Biochemist: The target is 2-amino-4-hydroxy-6-hydroxymethyldihydropteridine diphosphokinase from a Bacillota bacterium.

Target sequence: MEILIGLGGNLGDRARYLAEAVSYLKDMMAVTSQSDIYESEPWGYMHQPRFLNAVVQAETDLEPLGILDLLKSFEINAGRQEIFRYGPRVIDLDLLAYGDWVFQSCRLTLPHPRMHERLFVLQPLCDFRPDWRHPILGKTARTLCDALLQDTPEAARPWQR

Starting binder sequence: GKIKMTLSSEGILRIELPPTFTERDALIYALYVVKELRKNGFKIKSVRIFEENGILYIVIELE

Predicted starting complex, target first:
């Protein structure tokens, strides 16, 4: 099954933590594509550092909850601690999509319920899958991204260091 | 408990899972059903899994 995983973090050596997350994913599944790194404003509490974000495409035989278990295991080992809601964090890994499956329950929603509203997801995704079609909205990643860019021209930016 | 299935003339497979199924059970079963359908030459247009009134459902559209 082909999946999309979102990566984000705003504490410490952000680029190193993203690279470690990608290395972990490569050990656990067949990573097939990886975006450039983007920098974006934090959501919620604005008195925290900017986020770095990326998106990865991978192939796996695991079901979605098994994938979430792997992602949570990495976050815990990287010393992630939720001090307060929407606060600073070392690394977050999000399951964005599981093929074109739609899953809607109290514990899991696929595709990710907010990915279509987030430039820090859509811009990296467009690096390698601009033709990815949202299975509920029926629109491509490119179309969703372009629509958001019209409304919020101060988007996530390619990060260069 | 008993799994209930219907297949419409338009190729919609609807599966009602027993109330004892967890979300993980439903996802594993959906993967199994998709694999078996593909083995038998069916092409799958969509897979939807949802909860309604505490019951998990799998809906698969065939091409």
């Amino acid at each position: 099954m082909e999946i999309l995983i979102g990566l984000g973090g705003n504490l410490g050596d952000r680029a190193r933590y993203l690279a470690e997350a990608v290395s972990y994913l490569k050990d656990m599944m067949a990573v097939t594509s990886q975006s450039d790194i983007y920098e974006s404003e934090p959501w919620g509490y604005m008195h925290q550092p900017r986020f770095l974000n990326a998106v990865v495409q991978a192939e796996t035989d695991l079901e979605p909850l098994g994938i979430l278990d792997l992602l949570k295991s990495f976050e815990i080992n990287a010393g992630r601690q939720e001090i307060f809601r929407y606060g600073p964090r070392v690394i977050d890994l999000d399951l964005l999509a599981y093929g074109d499956w739609v899953f809607q329950s109290c514990r899991l929603t696929l595709p990710h319920p907010r990915m279509h509203e987030r430039l820090f997801v859509l811009q990296p995704l467009c690096d390698f899958r601009p033709d990815w079609r949202h299975p509920i909205l029926g629109k491509t990643a490119r179309t969703l991204c372009d629509a958001l860019l019209q409304d919020t021209p101060e988007a996530a930016r390619p990060w260069q260091r | 408990g008993k799994i209930k299935m219907t297949l419409s003339s338009e190729g919609i497979l609807r599966i009602e899972l027993p109330p004892t199924f967890t979300e993980r059970d439903a996802l594993i079963y959906a993967l199994y059903v998709v694999k078996e359908l593909r083995k038998n030459g069916f092409k799958i247009k969509s897979v939807r899994i949802f909860e309604e009134n505490g019951i998990l459902y799998i809906v698969i559209e065939l091409e």

Structural biologist: Every structure and outcome here is a computed prediction, untested by experiment.

Biochemist: The first variant has p.Ile49Thr, in the binder's third strand. How does that affect the bound state?

Structural biologist: The starting design has no reliable pose, so Ile49 has no known partners. The bound state is predicted to be destabilised. Threonine is smaller and more polar, but this variant cannot be placed reliably either, so the cause is unclear.

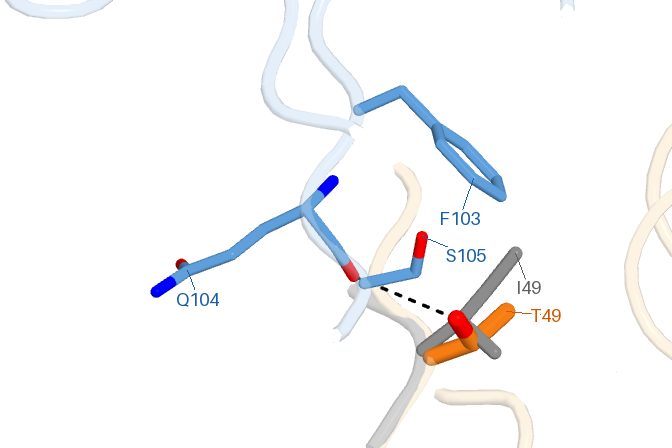
The p.Ile49Thr edit near target Phe103, Gln104 and Ser105, with the old binder overlaid on the new pose, the old side chain gray, the new one orange and target residues blue. Here and below, any dashes link polar atoms that lie close in one sampled model; a bond that most other predictions lack is treated as absent in the text.

Biochemist: Are p.Leu27Arg, p.Ile28Leu and p.Leu31Tyr, together in the first helix, likely to hurt the interaction?

Structural biologist: These positions also lack known partners. Yes, the predicted interaction suffers. The binder still has no settled position, and no single edit can be blamed.

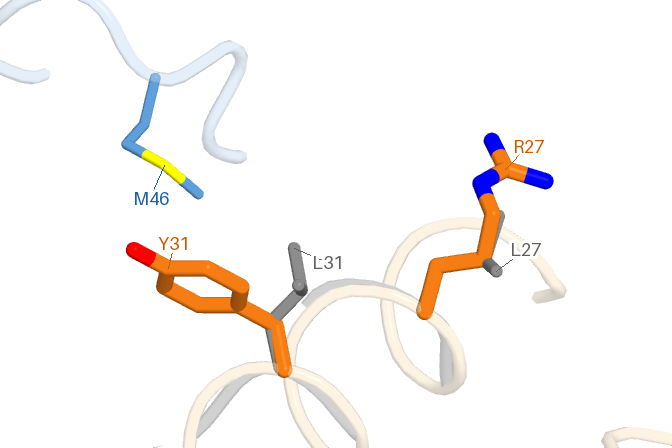
The p.Leu27Arg and p.Leu31Tyr edits with target Met46, the old binder overlaid on the new pose.

Biochemist: Would p.Glu23Gln in that helix, with p.Arg48Asn and p.Glu51Tyr in the third strand, disrupt binding?

Structural biologist: Again there are no dependable contacts to start from. No, predicted binding is about the same, and the starting design remains the parent. Gln23 rests against target Phe103 and Asn48 against target Val102, while Tyr51 finds no lasting partner.

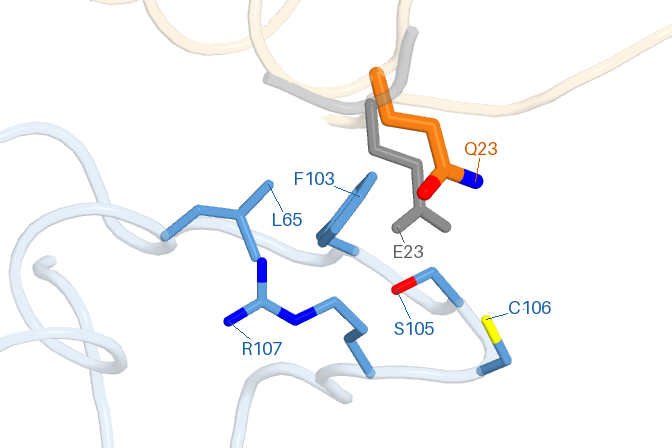
The p.Glu23Gln edit beside target Leu65, Phe103, Ser105, Cys106 and Arg107.

Biochemist: What is the impact of p.Lys45Phe, at another third-strand position with no established contact?

Structural biologist: The modelled bound state is essentially unaltered. Phe45 only grazes target Asp100, which offers an aromatic ring little to pack against.

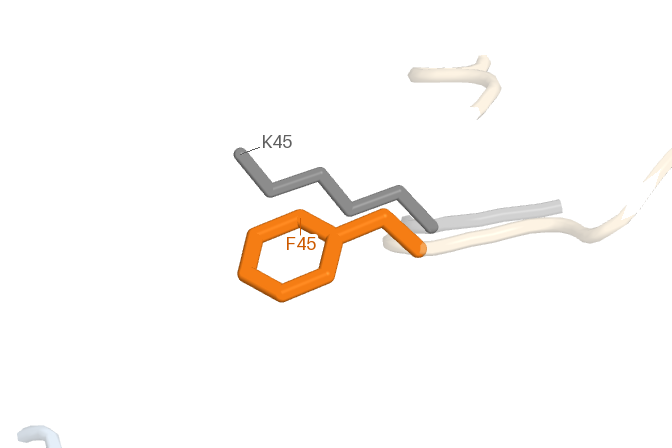
The p.Lys45Phe edit, with no target residue near enough to draw.

Biochemist: Is p.Glu23Asp likely to hurt? It shortens a helix glutamate whose partners are undefined.

Structural biologist: No, it is predicted to help, and this variant becomes the parent. Asp23 packs against target Phe103, hydrogen-bonds to target Ser105 and forms a salt bridge with target Arg107. The charge is unchanged, so the shorter, less flexible side chain probably fits this spot better.

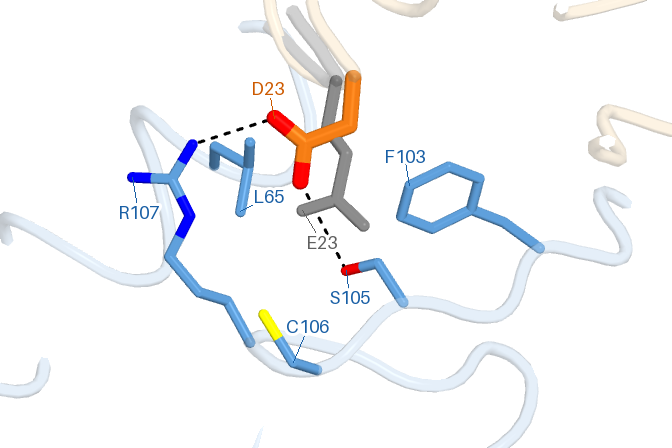
The p.Glu23Asp edit beside target Leu65, Phe103, Ser105, Cys106 and Arg107.

Biochemist: Would p.Arg24Lys, p.Leu31Trp and p.Ile49Val disrupt this parent's binding?

Structural biologist: Arg24 forms salt bridges with target Glu63 and Asp69 and leans on target Leu65, though it lies near the like charge of target Arg107. Leu31 touches target Met1, Glu63 and Trp101. Ile49 packs against target Trp101 and Phe103, and its backbone hydrogen-bonds to that of target Val102.

Yes, predicted binding is badly disrupted, and no reliable pose remains. Lysine may bridge two acids less well, tryptophan may crowd its neighbours, and valine offers less packing surface, but their effects cannot be separated.

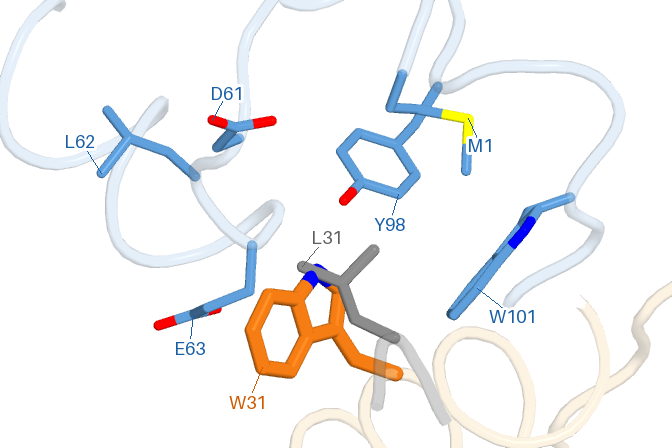
The p.Leu31Trp edit among target Met1, Asp61, Leu62, Glu63, Tyr98 and Trp101.

Biochemist: How do p.Asp23Glu and p.Leu27Met affect the bound state?

Structural biologist: Asp23 has its contacts with target Phe103, Ser105 and Arg107, and Leu27 sits against target Pro64, Leu65, Trp101 and Phe103. The prediction is strong destabilisation, with the pose now uncertain. Restoring glutamate undoes the earlier gain and could explain much of this, so methionine's share is unknown.

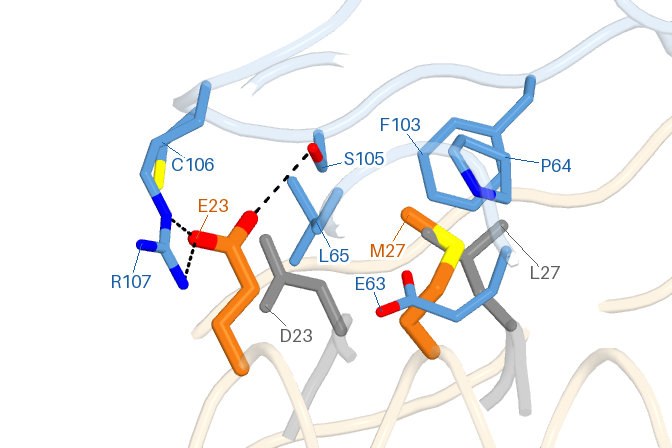
The p.Leu27Met and p.Asp23Glu edits with target Glu63, Pro64, Leu65, Phe103, Ser105, Cys106 and Arg107.

Biochemist: Leu31 lies against target Met1, Glu63 and Trp101. Is p.Leu31Phe alone likely to hurt?

Structural biologist: Yes, the interaction is expected to weaken, and the binder loses its defined position. Both residues are hydrophobic, so shape is the likely problem. A rigid ring may not fit where leucine does, which would also be consistent with the tyrosine and tryptophan variants.

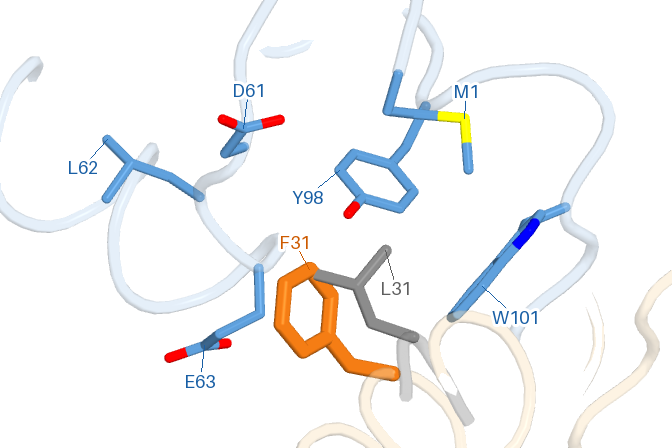
The p.Leu31Phe edit among target Met1, Asp61, Leu62, Glu63, Tyr98 and Trp101.

Biochemist: Would combining p.Leu31Phe with p.Ala30Ser and p.Lys35Gln disrupt binding?

Structural biologist: Besides the Leu31 contacts, this involves Ala30, which packs against target Trp101, and Lys35, which brushes target Asp61. Yes, binding is predicted to fall sharply, with no trustworthy pose. The drop exceeds that for phenylalanine alone, suggesting a further cost from the hydroxyl at 30, the lost charge at 35, or both.

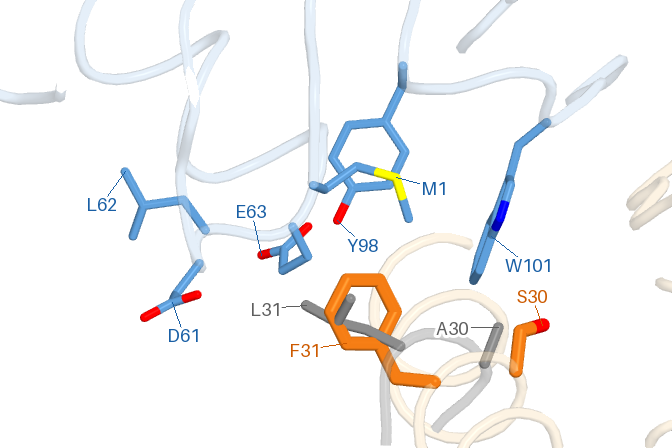
The p.Leu31Phe and p.Ala30Ser edits with target Met1, Asp61, Leu62, Glu63, Tyr98 and Trp101.

Biochemist: What do p.Asp23His and p.Ile44Val do to the bound state?

Structural biologist: Asp23 supplies the hydrogen bond to target Ser105 and the salt bridge to target Arg107, while Ile44, in a loop, only skims target Asp100. The computed bound state is about as stable as before, so the parent stays. His23 packs against target Phe103 and Ser105, Val44 has no persistent contact, and binder Val34 loses touch with target Trp101. Ring packing may compensate for the missing polar bonds, so the salt bridge seems dispensable.

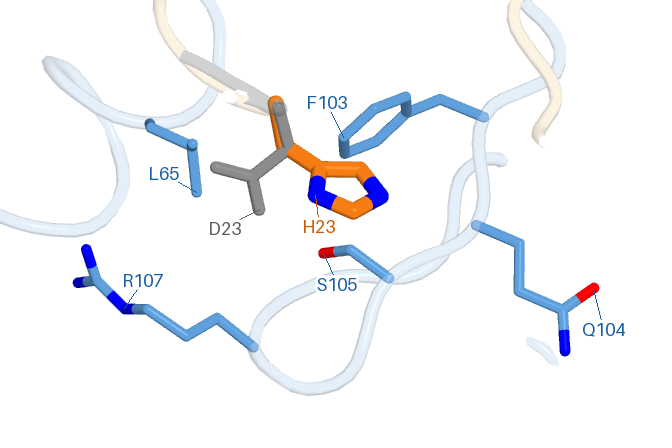
The p.Asp23His edit beside target Leu65, Phe103, Gln104, Ser105 and Arg107.

Biochemist: Is p.Ala30Leu likely to hurt, given that the alanine touches target Trp101?

Structural biologist: Yes, the predicted interaction is far weaker, and the pose becomes unreliable. The helix probably passes too close to the tryptophan to accommodate leucine, however well hydrophobic groups usually suit an indole ring.

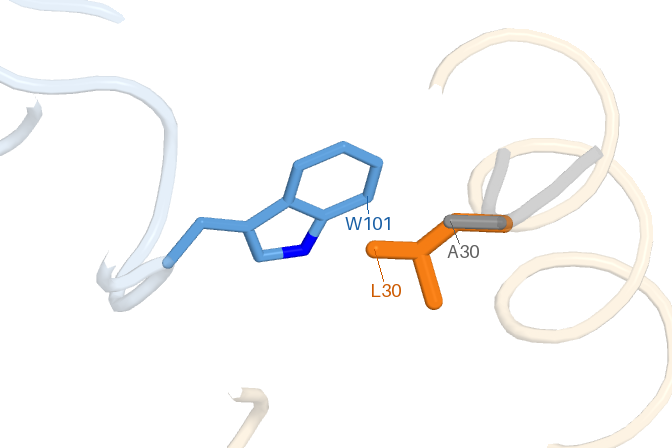
The p.Ala30Leu edit next to target Trp101.

Biochemist: Ser46, in the third strand, just reaches target Asp100. Would p.Ser46Lys disrupt binding?

Structural biologist: No, binding looks undisturbed in the prediction, and the edit is not kept. Lys46 hydrogen-bonds to the backbone of target Pro135. Such a bond from a flexible side chain may gain little over bonding to water.

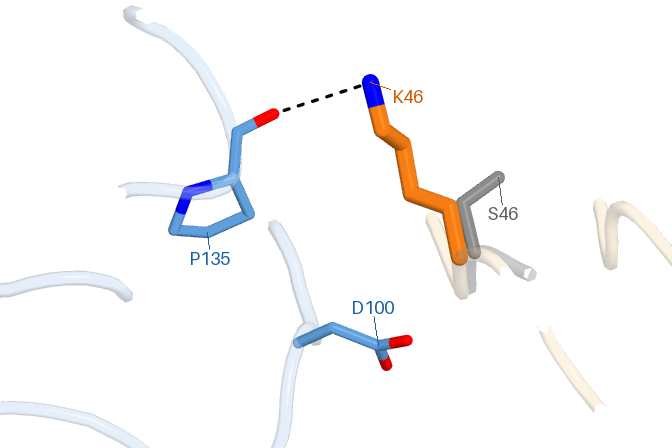
The p.Ser46Lys edit with target Asp100 and Pro135.

Biochemist: How would you characterise the impact of p.Arg24Gly with p.Ala30Ser?

Structural biologist: Arg24 bridges target Glu63 and Asp69 and touches target Leu65, while Ala30 meets target Trp101. The modelled bound state is greatly destabilised, leaving no dependable pose. Glycine cannot make those salt bridges and may loosen the helix. However, serine at 30 also appears in another poor variant, so either edit could be responsible.

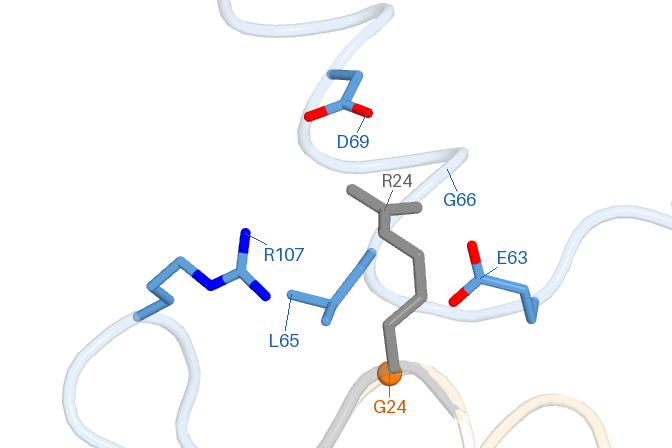
The p.Arg24Gly edit with target Glu63, Leu65, Gly66, Asp69 and Arg107, the variant overlaid on the earlier design's pose.

Biochemist: Leu27 contacts target Pro64, Leu65, Trp101 and Phe103. Is p.Leu27Val likely to hurt?

Structural biologist: Yes, the prediction is a weaker interaction. Val27 keeps only target Pro64 and Phe103. Binder Ile28 leaves target Glu63, while Arg24 packs onto that glutamate and moves away from target Arg107. Binder Ile49 and Glu51 gain backbone hydrogen bonds to target Gln104, without offsetting the loss. Valine's branching next to the backbone suits helices poorly, which may matter more than its size.

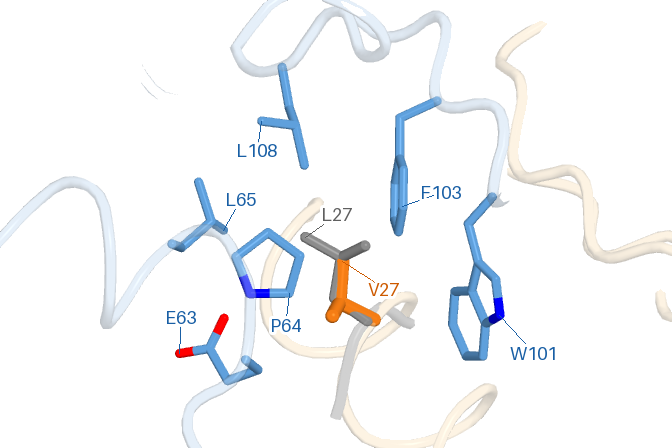
The p.Leu27Val edit among target Glu63, Pro64, Leu65, Trp101, Phe103 and Leu108.

Biochemist: Would p.Ala30Gly with p.Leu56Trp disrupt binding?

Structural biologist: Ala30 rests on target Trp101, and Leu56, in the fourth strand, has no consistent target contact. No, predicted binding is greatly enhanced, and this becomes the parent. Trp56 packs against target Phe103 and Ser105, while Asp23 gives up its contact with that phenylalanine. Gly30 only grazes target Trp101. The large indole plausibly covers surface that leucine cannot reach, and glycine may relieve crowding, but neither edit appears alone.

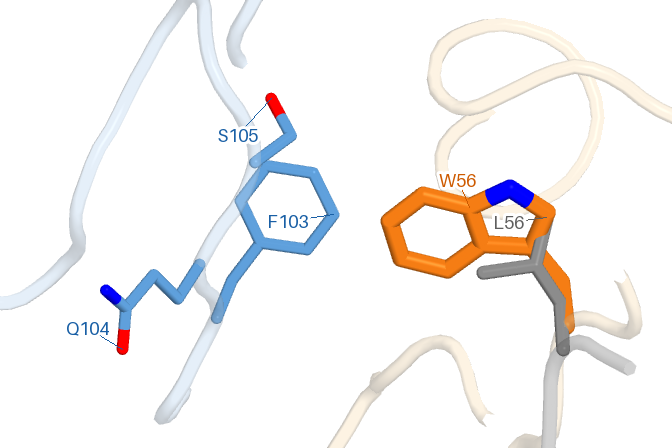
The p.Leu56Trp edit beside target Phe103, Gln104 and Ser105.

Biochemist: Lys35, on the helix, lightly touches target Asp61. What does p.Lys35Glu do to the bound state?

Structural biologist: It is predicted to destabilise it. Glu35 makes no lasting target contact. Reversing the charge probably turns attraction to the aspartate into repulsion, so even a glancing contact can matter.

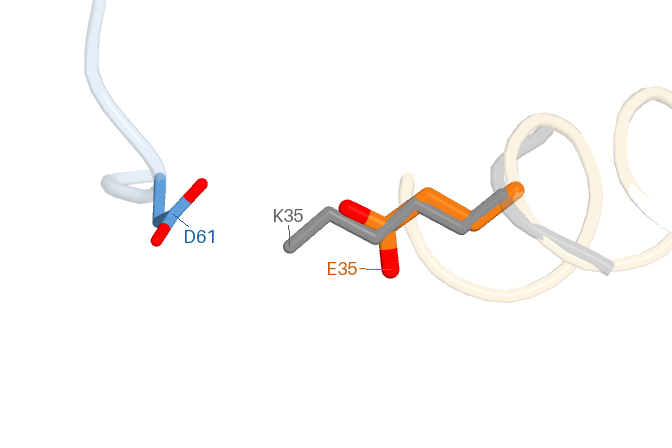
The p.Lys35Glu edit near target Asp61.

Biochemist: Are p.Met5Lys, p.Leu27Ala and p.Ile28Lys together likely to hurt?

Structural biologist: Met5, in the first strand, has no regular target partner. Leu27 touches target Pro64, Leu65, Trp101 and Phe103, and Ile28 touches target Glu63. No, they are predicted to help, and all three are kept.

Lys5 stays clear of the target, Ala27 packs against target Glu63 and Phe103, and Lys28 lies against target Glu63. Binder Asp23 gains target Leu65, Ile49 adds a backbone hydrogen bond to target Gln104, and Trp56 trades target Phe103 for Gln104. Alanine, unlike valine, favors a helix and may let it settle closer, while lysine may suit the acidic surroundings. The credit cannot be divided among them.

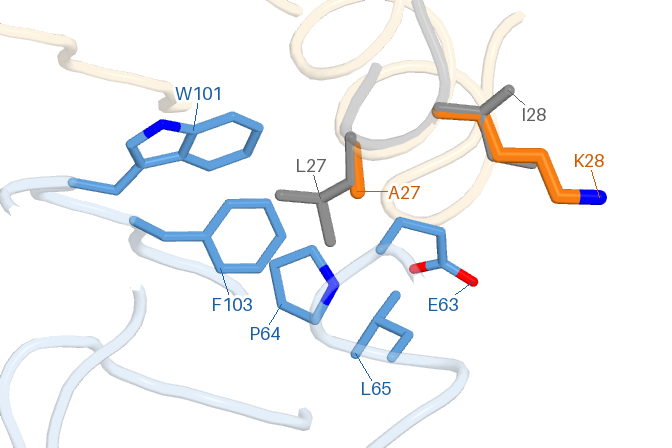
The p.Leu27Ala and p.Ile28Lys edits with target Glu63, Pro64, Leu65, Trp101 and Phe103.

Biochemist: Which design is best overall?

Structural biologist: That last variant, which carries p.Met5Lys, p.Glu23Asp, p.Leu27Ala, p.Ile28Lys, p.Ala30Gly and p.Leu56Trp. Its predicted binding is far better than the starting design's, and its interface is modelled with confidence.

Final binder sequence: GKIKKTLSSEGILRIELPPTFTDRDAAKYGLYVVKELRKNGFKIKSVRIFEENGIWYIVIELE

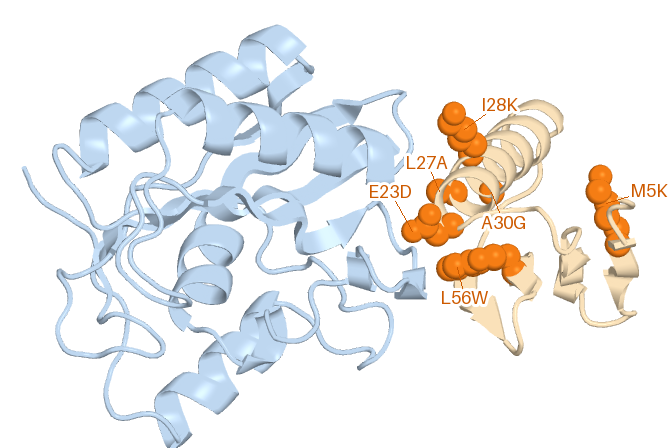
The whole final complex, with the target pale blue, the binder pale orange and side chains that differ from the start as orange spheres.

Biochemist: So what does this target want from a binder?

Structural biologist: The predictions favor a strand paired with the target's strand, and a helix fitted closely alongside. Binder Val47 and Ile49 make backbone hydrogen bonds to target Val102, with Ile49 also bonding to Gln104. Hydrophobic side chains at binder 34, 47 and 49 cover target Trp101, and Ile49 also reaches target Phe103. Tryptophan at 56 extends the packing to target Gln104 and Ser105.

On the helix, they favor aspartate at 23 facing target Ser105 and Arg107, though histidine appears tolerated. Positive residues suit the target's acids: Arg24 for Glu63 and Asp69, Lys28 beside Glu63, and Lys35, now salt-bridged to Asp61. The best design has small residues at 27 and 30, each introduced alongside other edits, and keeps leucine at 31.

They argue against glutamate at 23 or 35, valine at 27, bulk at 30 and aromatic rings at 31. Replacing Arg24 or shrinking Ile49 also looks risky, on less direct evidence.